Side-chain changes in a minibinder against an HxlR family regulator

Binding this site on a DNA-binding HxlR family transcriptional regulator from the Rhizobium/Agrobacterium group posed a problem of mixed chemistry. Long, flexible arginines and a lysine lay among aromatic and aliphatic side chains, presenting both charged and nonpolar surface to a 69-residue minibinder. None of the binders was made or tested, and all structures and binding effects are predictions.

Target sequence: MRYAVKNDQTKIEADSLEGASALLGGRWKFVILWHLLAGPLRFAELRRCMPLAAPKNLLRQLHDLERRGLVMREASTKPDVWVEYSISPIGRTLEPILLALEYWSERYDTHCADPVDRRRAVGK

Starting binder sequence: NILKEYLKRGKPPSEEEYKEILEYVRELAKEGKISEDMVELFEFLIDNPELRPYSDDVLESIIEEIENN

Predicted complex (target, then binder):
């Protein structure tokens, strides 16, 4: 028996996109992963990198990333450090997406700063 | 300080120890040594037992905030 694998790399099914949304939902998950691309961090270091994240929201989303296998929580070998977080091998496969999102976000901010652009209504 | 003693033990606090730590953390916040957000975080741990394995991470963060304040 032999299976041929079709080229589906450019095709995203709606179920797969819904799954990614559920997996990565939350305000801080991409930001956590972004910081961990540069190397392992302690919870306290993530807090310093992410001062806008309330500590309990940061912990909750960090826990969800660990539970889903995108982040690893490991005992540290460094002096006076107990635990560090690192991006997992599967989590690192998100790196191209994180880079693209950062690039898109900066261009979007530039678009919104243009006074002639169609901006969202100033009312909330 | 008592938080470093708990951290050095390498095992999670008991229910009674969580209550003792919480009172201590609340006093630190009243003294301005840590933010109220850290009190809320520790209360969140107590109320959510599945997050209690993160106690060392949280205690370390509280100690650092004390020492930097």
């Amino acid at each position: 028996m032999r299976y041929a694998v079709k080229n589906d790399q450019t095709k995203i099914e709606a179920d797969s996109l819904e799954g990614a949304s559920a997996l990565l939902g939350g305000r801080w998950k991409f930001v956590i992963l972004w910081h961990l691309l540069a190397g392992p961090l302690r919870f306290a270091e993530l807090r310093r990198c992410m001062p806008l994240a309330a500590p309990k929201n940061l912990l909750r989303q960090l826990h969800d990333l660990e539970r889903r296998g995108l982040v690893m929580r490991e005992a540290s070998t460094k002096p006076d450090v107990w635990v560090e977080y690192s991006i997992s091998p599967i989590g690192r496969t998100l790196e191209p997406i994180l880079l693209a999102l950062e690039y898109w976000s900066e261009r979007y901010d530039t678009h919104c700063a243009d006074p002639v652009d169609r901006r969202r209504a100033v009312g909330k | 300080n008592i938080l470093k003693e708990y951290l050095k033990r390498g095992k999670p606090p008991s229910e009674e120890e969580y209550k003792e730590i919480l009172e201590y953390v609340r006093e630190l916040a009243k003294e301005g040594k840590i933010s109220e957000d850290m009190v809320e975080l520790f209360e969140f741990l107590i109320d959510n037992p599945e997050l209690r394995p993160y106690s060392d991470d949280v205690l370390e963060s509280i100690i650092e905030e004390i020492e930097n304040n």

The first variant combined E60D and E65R in the binder's helix 4, and predicted affinity was much lower. D60 kept the salt bridge to target R42 but lost its packing there. R65 gave up the bridge to target R47 and found no steady partner, plausibly because like charges repel.

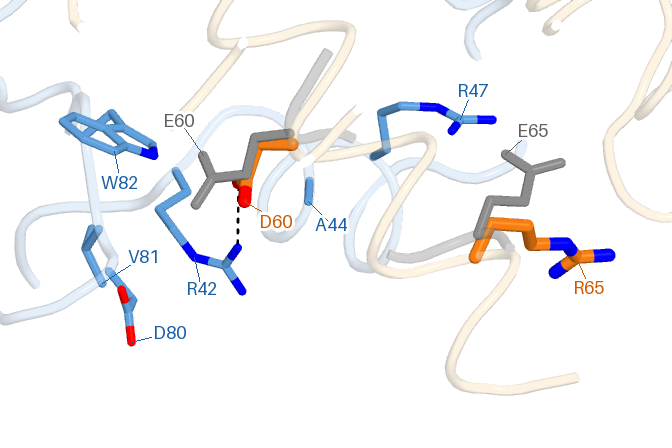
E60D and E65R near target R42 and R47, with old side chains in gray, new ones in orange and target residues in blue. These views use one predicted model apiece and draw its polar contacts as dashes; the text counts only contacts that most of the models share.

With L7Q, E50L and D57K, computed binding fell sharply. No reliable bound arrangement emerged. In helix 4, binder D57 had paired with target R73 and hydrogen-bonded to target Y85, a setting that probably suits lysine poorly, although the three changes were not separated.

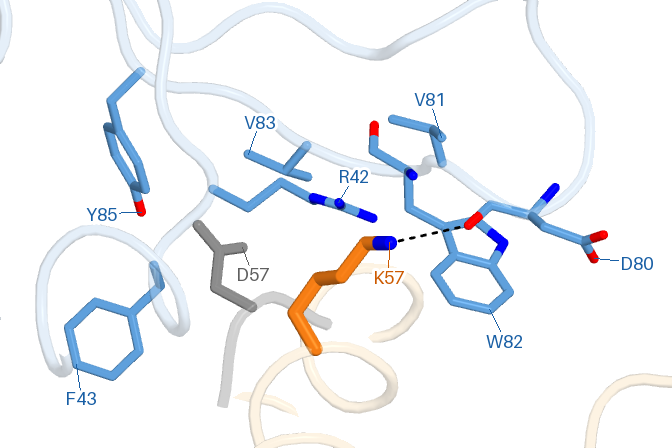
D57K with target F43, W82, V83 and Y85.

P53K and D56L together were predicted to boost binding. In the loop before helix 4, K53 kept the backbone hydrogen bond to target R73 and added a salt bridge to target E66. L56 lay against target W82, where aspartate had made no steady contact. Binder D57 gained a hydrogen bond to W82 but lost packing against target F43 and V83, and binder L7 left W82. This variant became the best design so far.

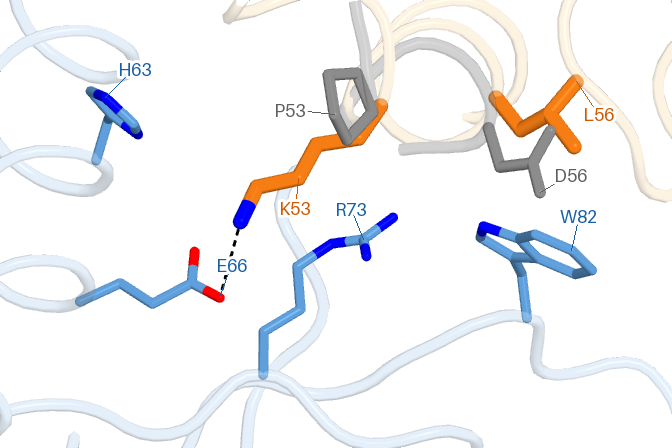
P53K and D56L with target H63, E66, R73 and W82.

S35D, E60D and S61A left predicted affinity about the same. Loop position 35 still only grazed target R47, and D60 still bridged to target R42. A61 kept contact with target F43 and A44 without serine's hydrogen bond to R47, suggesting that this bond was dispensable. The variant was not kept.

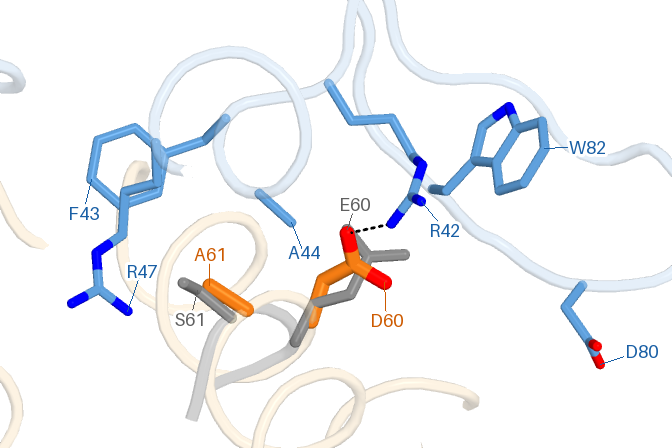
S61A and E60D with target R42, F43, A44 and R47.

The combination of K53Y, Y54S and D57W was predicted to diminish binding greatly. The complex could not be modelled with confidence. The changes removed the charges that had paired with target E66 and R73, along with the loop tyrosine that had rested against target L59, H63, R73 and Y85.

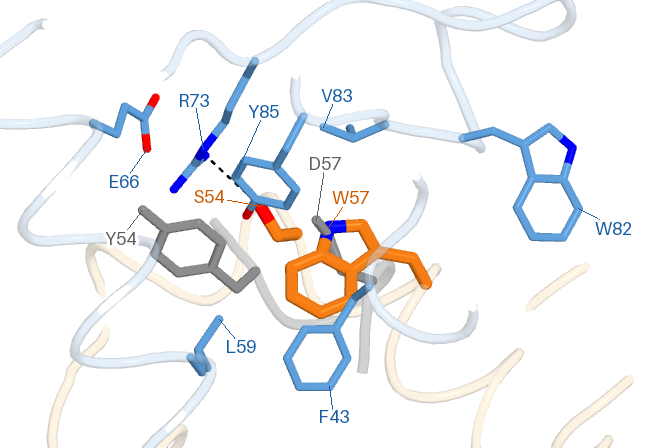
D57W and Y54S with target L59, E66, R73 and Y85.

For M38I, K53Y and E60A, computed binding went down. In helix 3, I38 reached target R47 but no longer target P55. Y53 hydrogen-bonded to target E66 and R73 but could not form lysine's salt bridge, and A60 lost target R42. Any of these losses could have contributed.

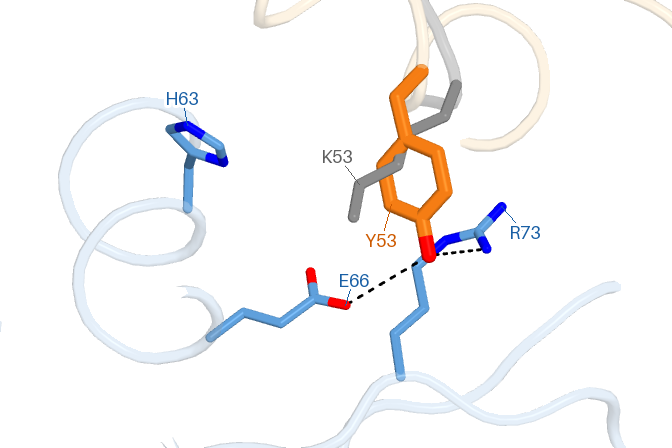
K53Y with target H63, E66 and R73.

Predicted affinity was higher with F44L, K53R and E65D. In helix 3, L44 touched target R60 as well as K56, whereas phenylalanine had by then touched only K56. R53 kept the bridge to target E66 despite lying near the like charge of target R73, and D65 kept the bridge to target R47. These small differences did not clearly explain the gain. All three changes were carried into the new best design so far, on which the following variants were built.

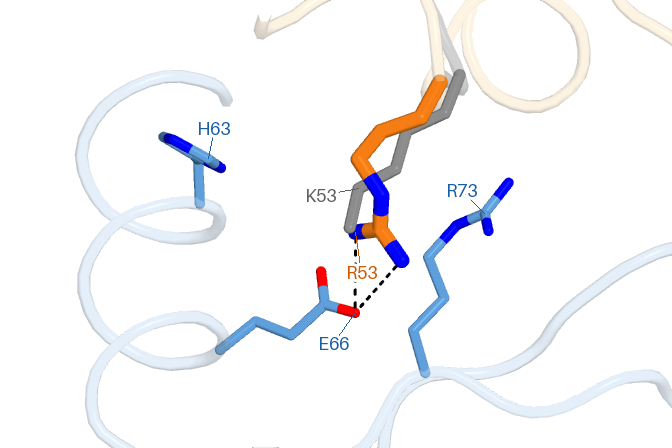
K53R with target H63, E66 and R73.

L41M, Y54F and E60M gave lower predicted affinity. In helix 3, M41 retained target F43, P55 and K56 but lost L59. F54 kept the ring's contacts but, lacking a hydroxyl, lost the hydrogen bonds to target H63 and E66. M60 exchanged the bridge to target R42 for contact with target V81. Nonpolar contact apparently did not compensate for what was lost.

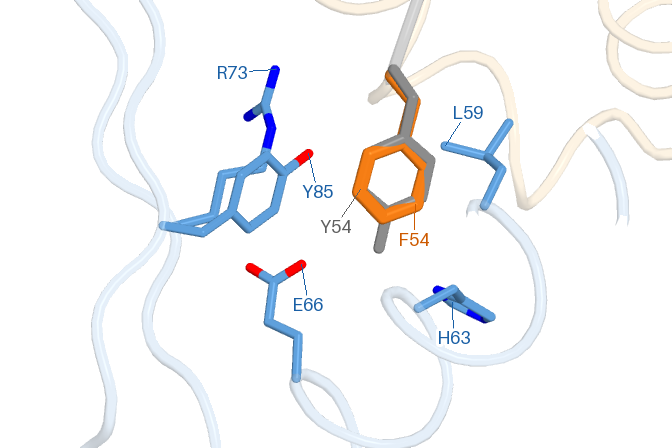
Y54F with target L59, H63, E66, R73 and Y85.

Computed binding held roughly steady with E60D and S61A, which were not adopted. Again D60 paired with target R42, and A61 sat against target F43 and A44. The tolerance of E60D pointed to E65R as the likelier cause of the first variant's decline.

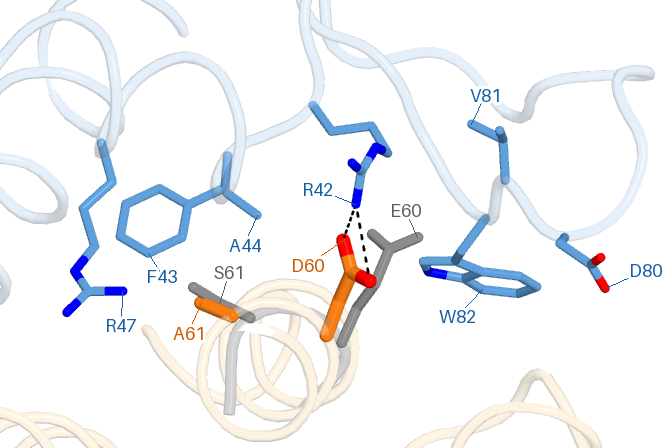
S61A and E60D with target R42, F43, A44 and R47.

L7I and S61E were predicted to diminish binding severely. In helix 1, I7 only brushed target W82, against which leucine had settled again. E61 formed a salt bridge to target R47, but binder M38 and D65 both lost that arginine. The larger side chain may have displaced R47's existing partners.

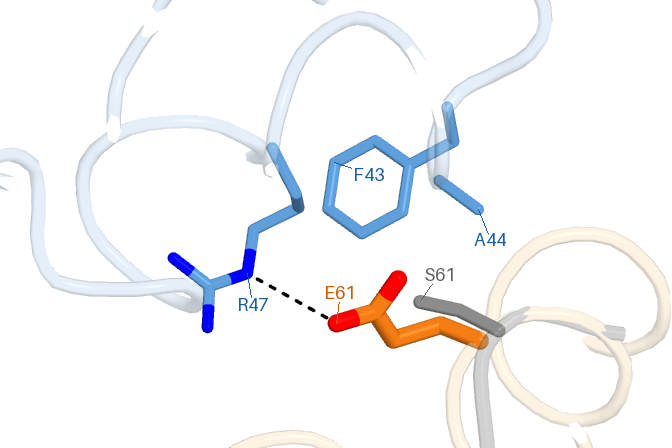
S61E with target F43, A44 and R47.

When L7F was paired with S61N, computed binding went down. F7 lay against target V81 instead of W82. N61 still hydrogen-bonded to target R47 and touched F43, but lost A44, perhaps fitting this spot less well than a smaller residue.

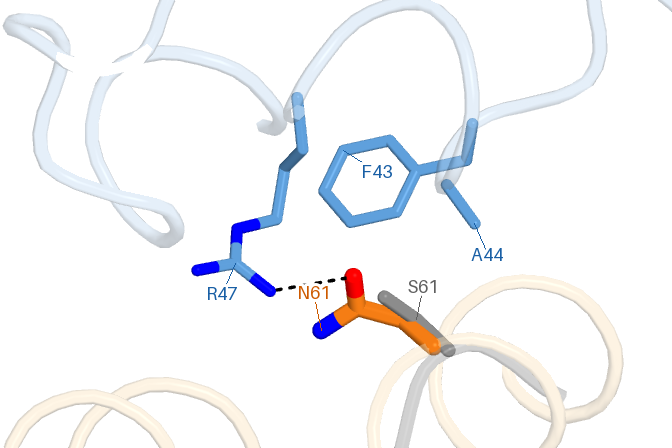
S61N with target F43, A44 and R47.

L7I with E64D made little difference to predicted affinity and was set aside. In helix 4, the shorter D64 kept the bridge to target R48, lost the one to R42 and touched A44. I7 again made only marginal contact with target W82, so S61E was the more probable source of the earlier large drop.

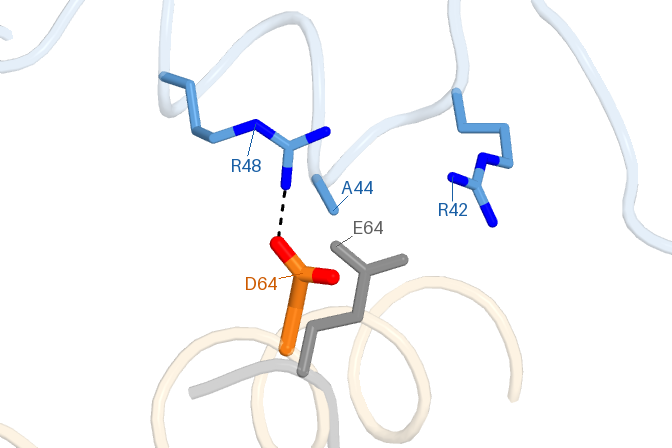
E64D with target R42, A44 and R48.

Predicted affinity was far lower for M38V, Y54S and S61Y. No dependable binding mode was found. Serine removed the ring and its reach at position 54, valine shortened the side chain facing target R47 and P55, and tyrosine added bulk at position 61. Their effects could not be told apart.

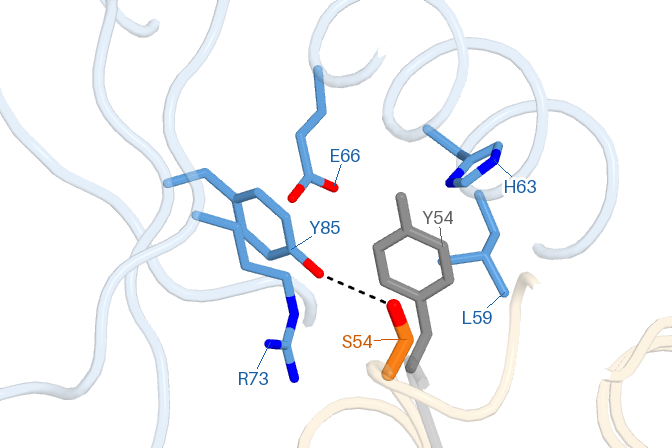
Y54S with target L59, H63, E66, R73 and Y85.

K8L, Y54H and S61Y sent computed binding steeply down. Position 8 in helix 1 stayed peripheral. H54 hydrogen-bonded to target H63 and Y85 but lost E66 and R73. Y61 spread onto target R47 and P55, while binder M38 lost both and binder D65 lost its bridge to R47. As with glutamate, this suggested crowding at position 61.

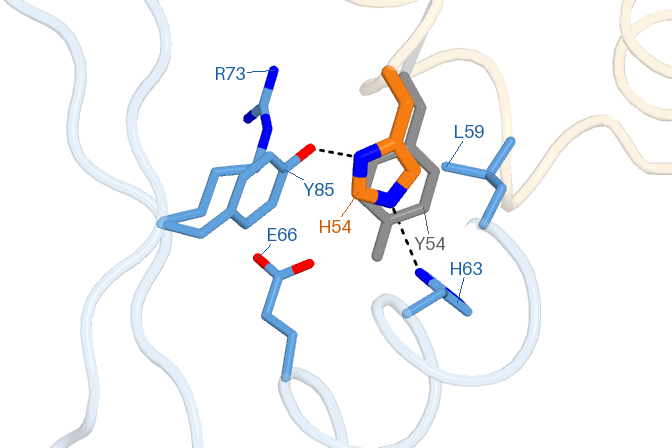
Y54H with target L59, H63, E66, R73 and Y85.

The variant with L45M, E50M and R53H had lower predicted affinity. M45 in helix 3 made fuller contact with target L59, and loop position 50 still only skimmed target H63. H53 kept the backbone bond to target R73, but the bridge to target E66 disappeared, as might be expected of a mostly neutral side chain.

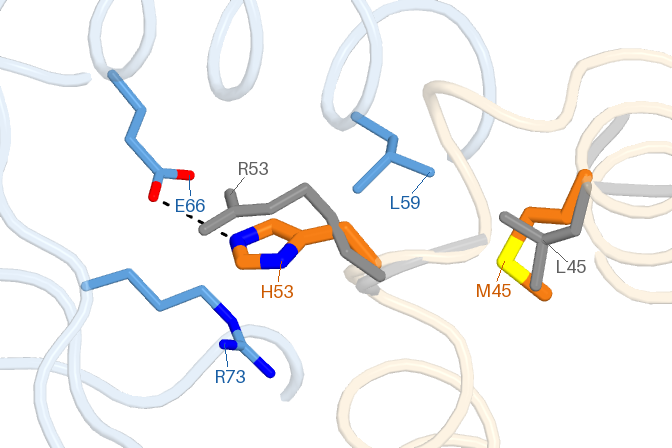
R53H and L45M with target L59, E66 and R73.

E40D and L51M left computed binding essentially unchanged and were not retained. In helix 3, D40 lost glutamate's salt bridge to target K56, while M51 in the loop touched target L59 as well as H63. The effects may have been small or may have cancelled.

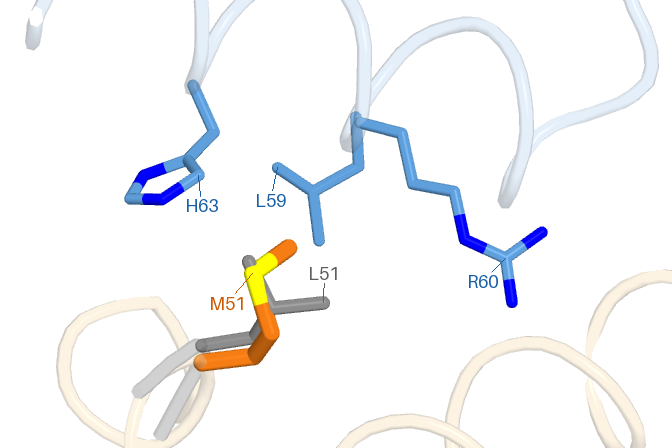
L51M with target L59, R60 and H63.

With E43Q and E64D, predicted affinity stayed about level, and neither change was kept. Position 43 in helix 3 had no steady target contact in either form. D64 again held target R48 and touched A44 while releasing R42.

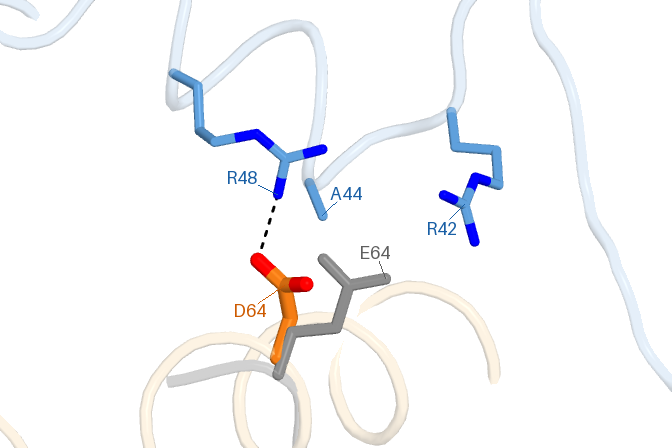
E64D with target R42, A44 and R48.

The best design overall carried F44L, P53R, D56L and E65D relative to the start. Its predicted affinity was higher than that of the starting binder, and its interface was modelled with confidence, although L56 no longer showed a steady target contact.

Final binder sequence: NILKEYLKRGKPPSEEEYKEILEYVRELAKEGKISEDMVELFELLIDNPELRRYSLDVLESIIEDIENN

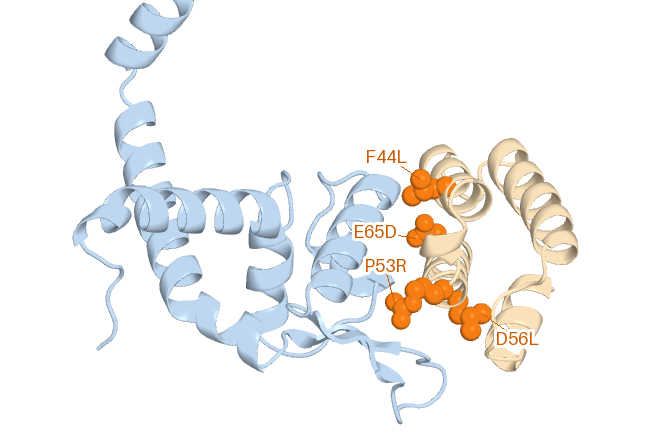
The final complex, with the target in pale blue, the binder in pale orange and side chains that differ from the start as orange spheres.

Because changes came in groups, the preferences at single positions remain inferences. The predictions favored an acidic face on the binder's helix 4, with D57 facing target R73 and Y85, and positions 60, 64 and 65 facing target R42, R48 and R47. Either aspartate or glutamate appeared to serve at those last three. In the binder's loop, they favored lysine or arginine at 53 to pair with target E66, and tyrosine at 54, with its ring against target L59 and Y85 and its hydroxyl bonding to target H63 and E66.

The favored designs also kept nonpolar M38 and L41 over the patch around target P55, with L44 alongside target K56 and R60. Binder position 61, against target F43 and A44, appeared to need a small residue such as serine or alanine. The predictions argued against larger residues there, positive charge at 57 or 65, loss of the charge at 53 or 60, and replacement of Y54.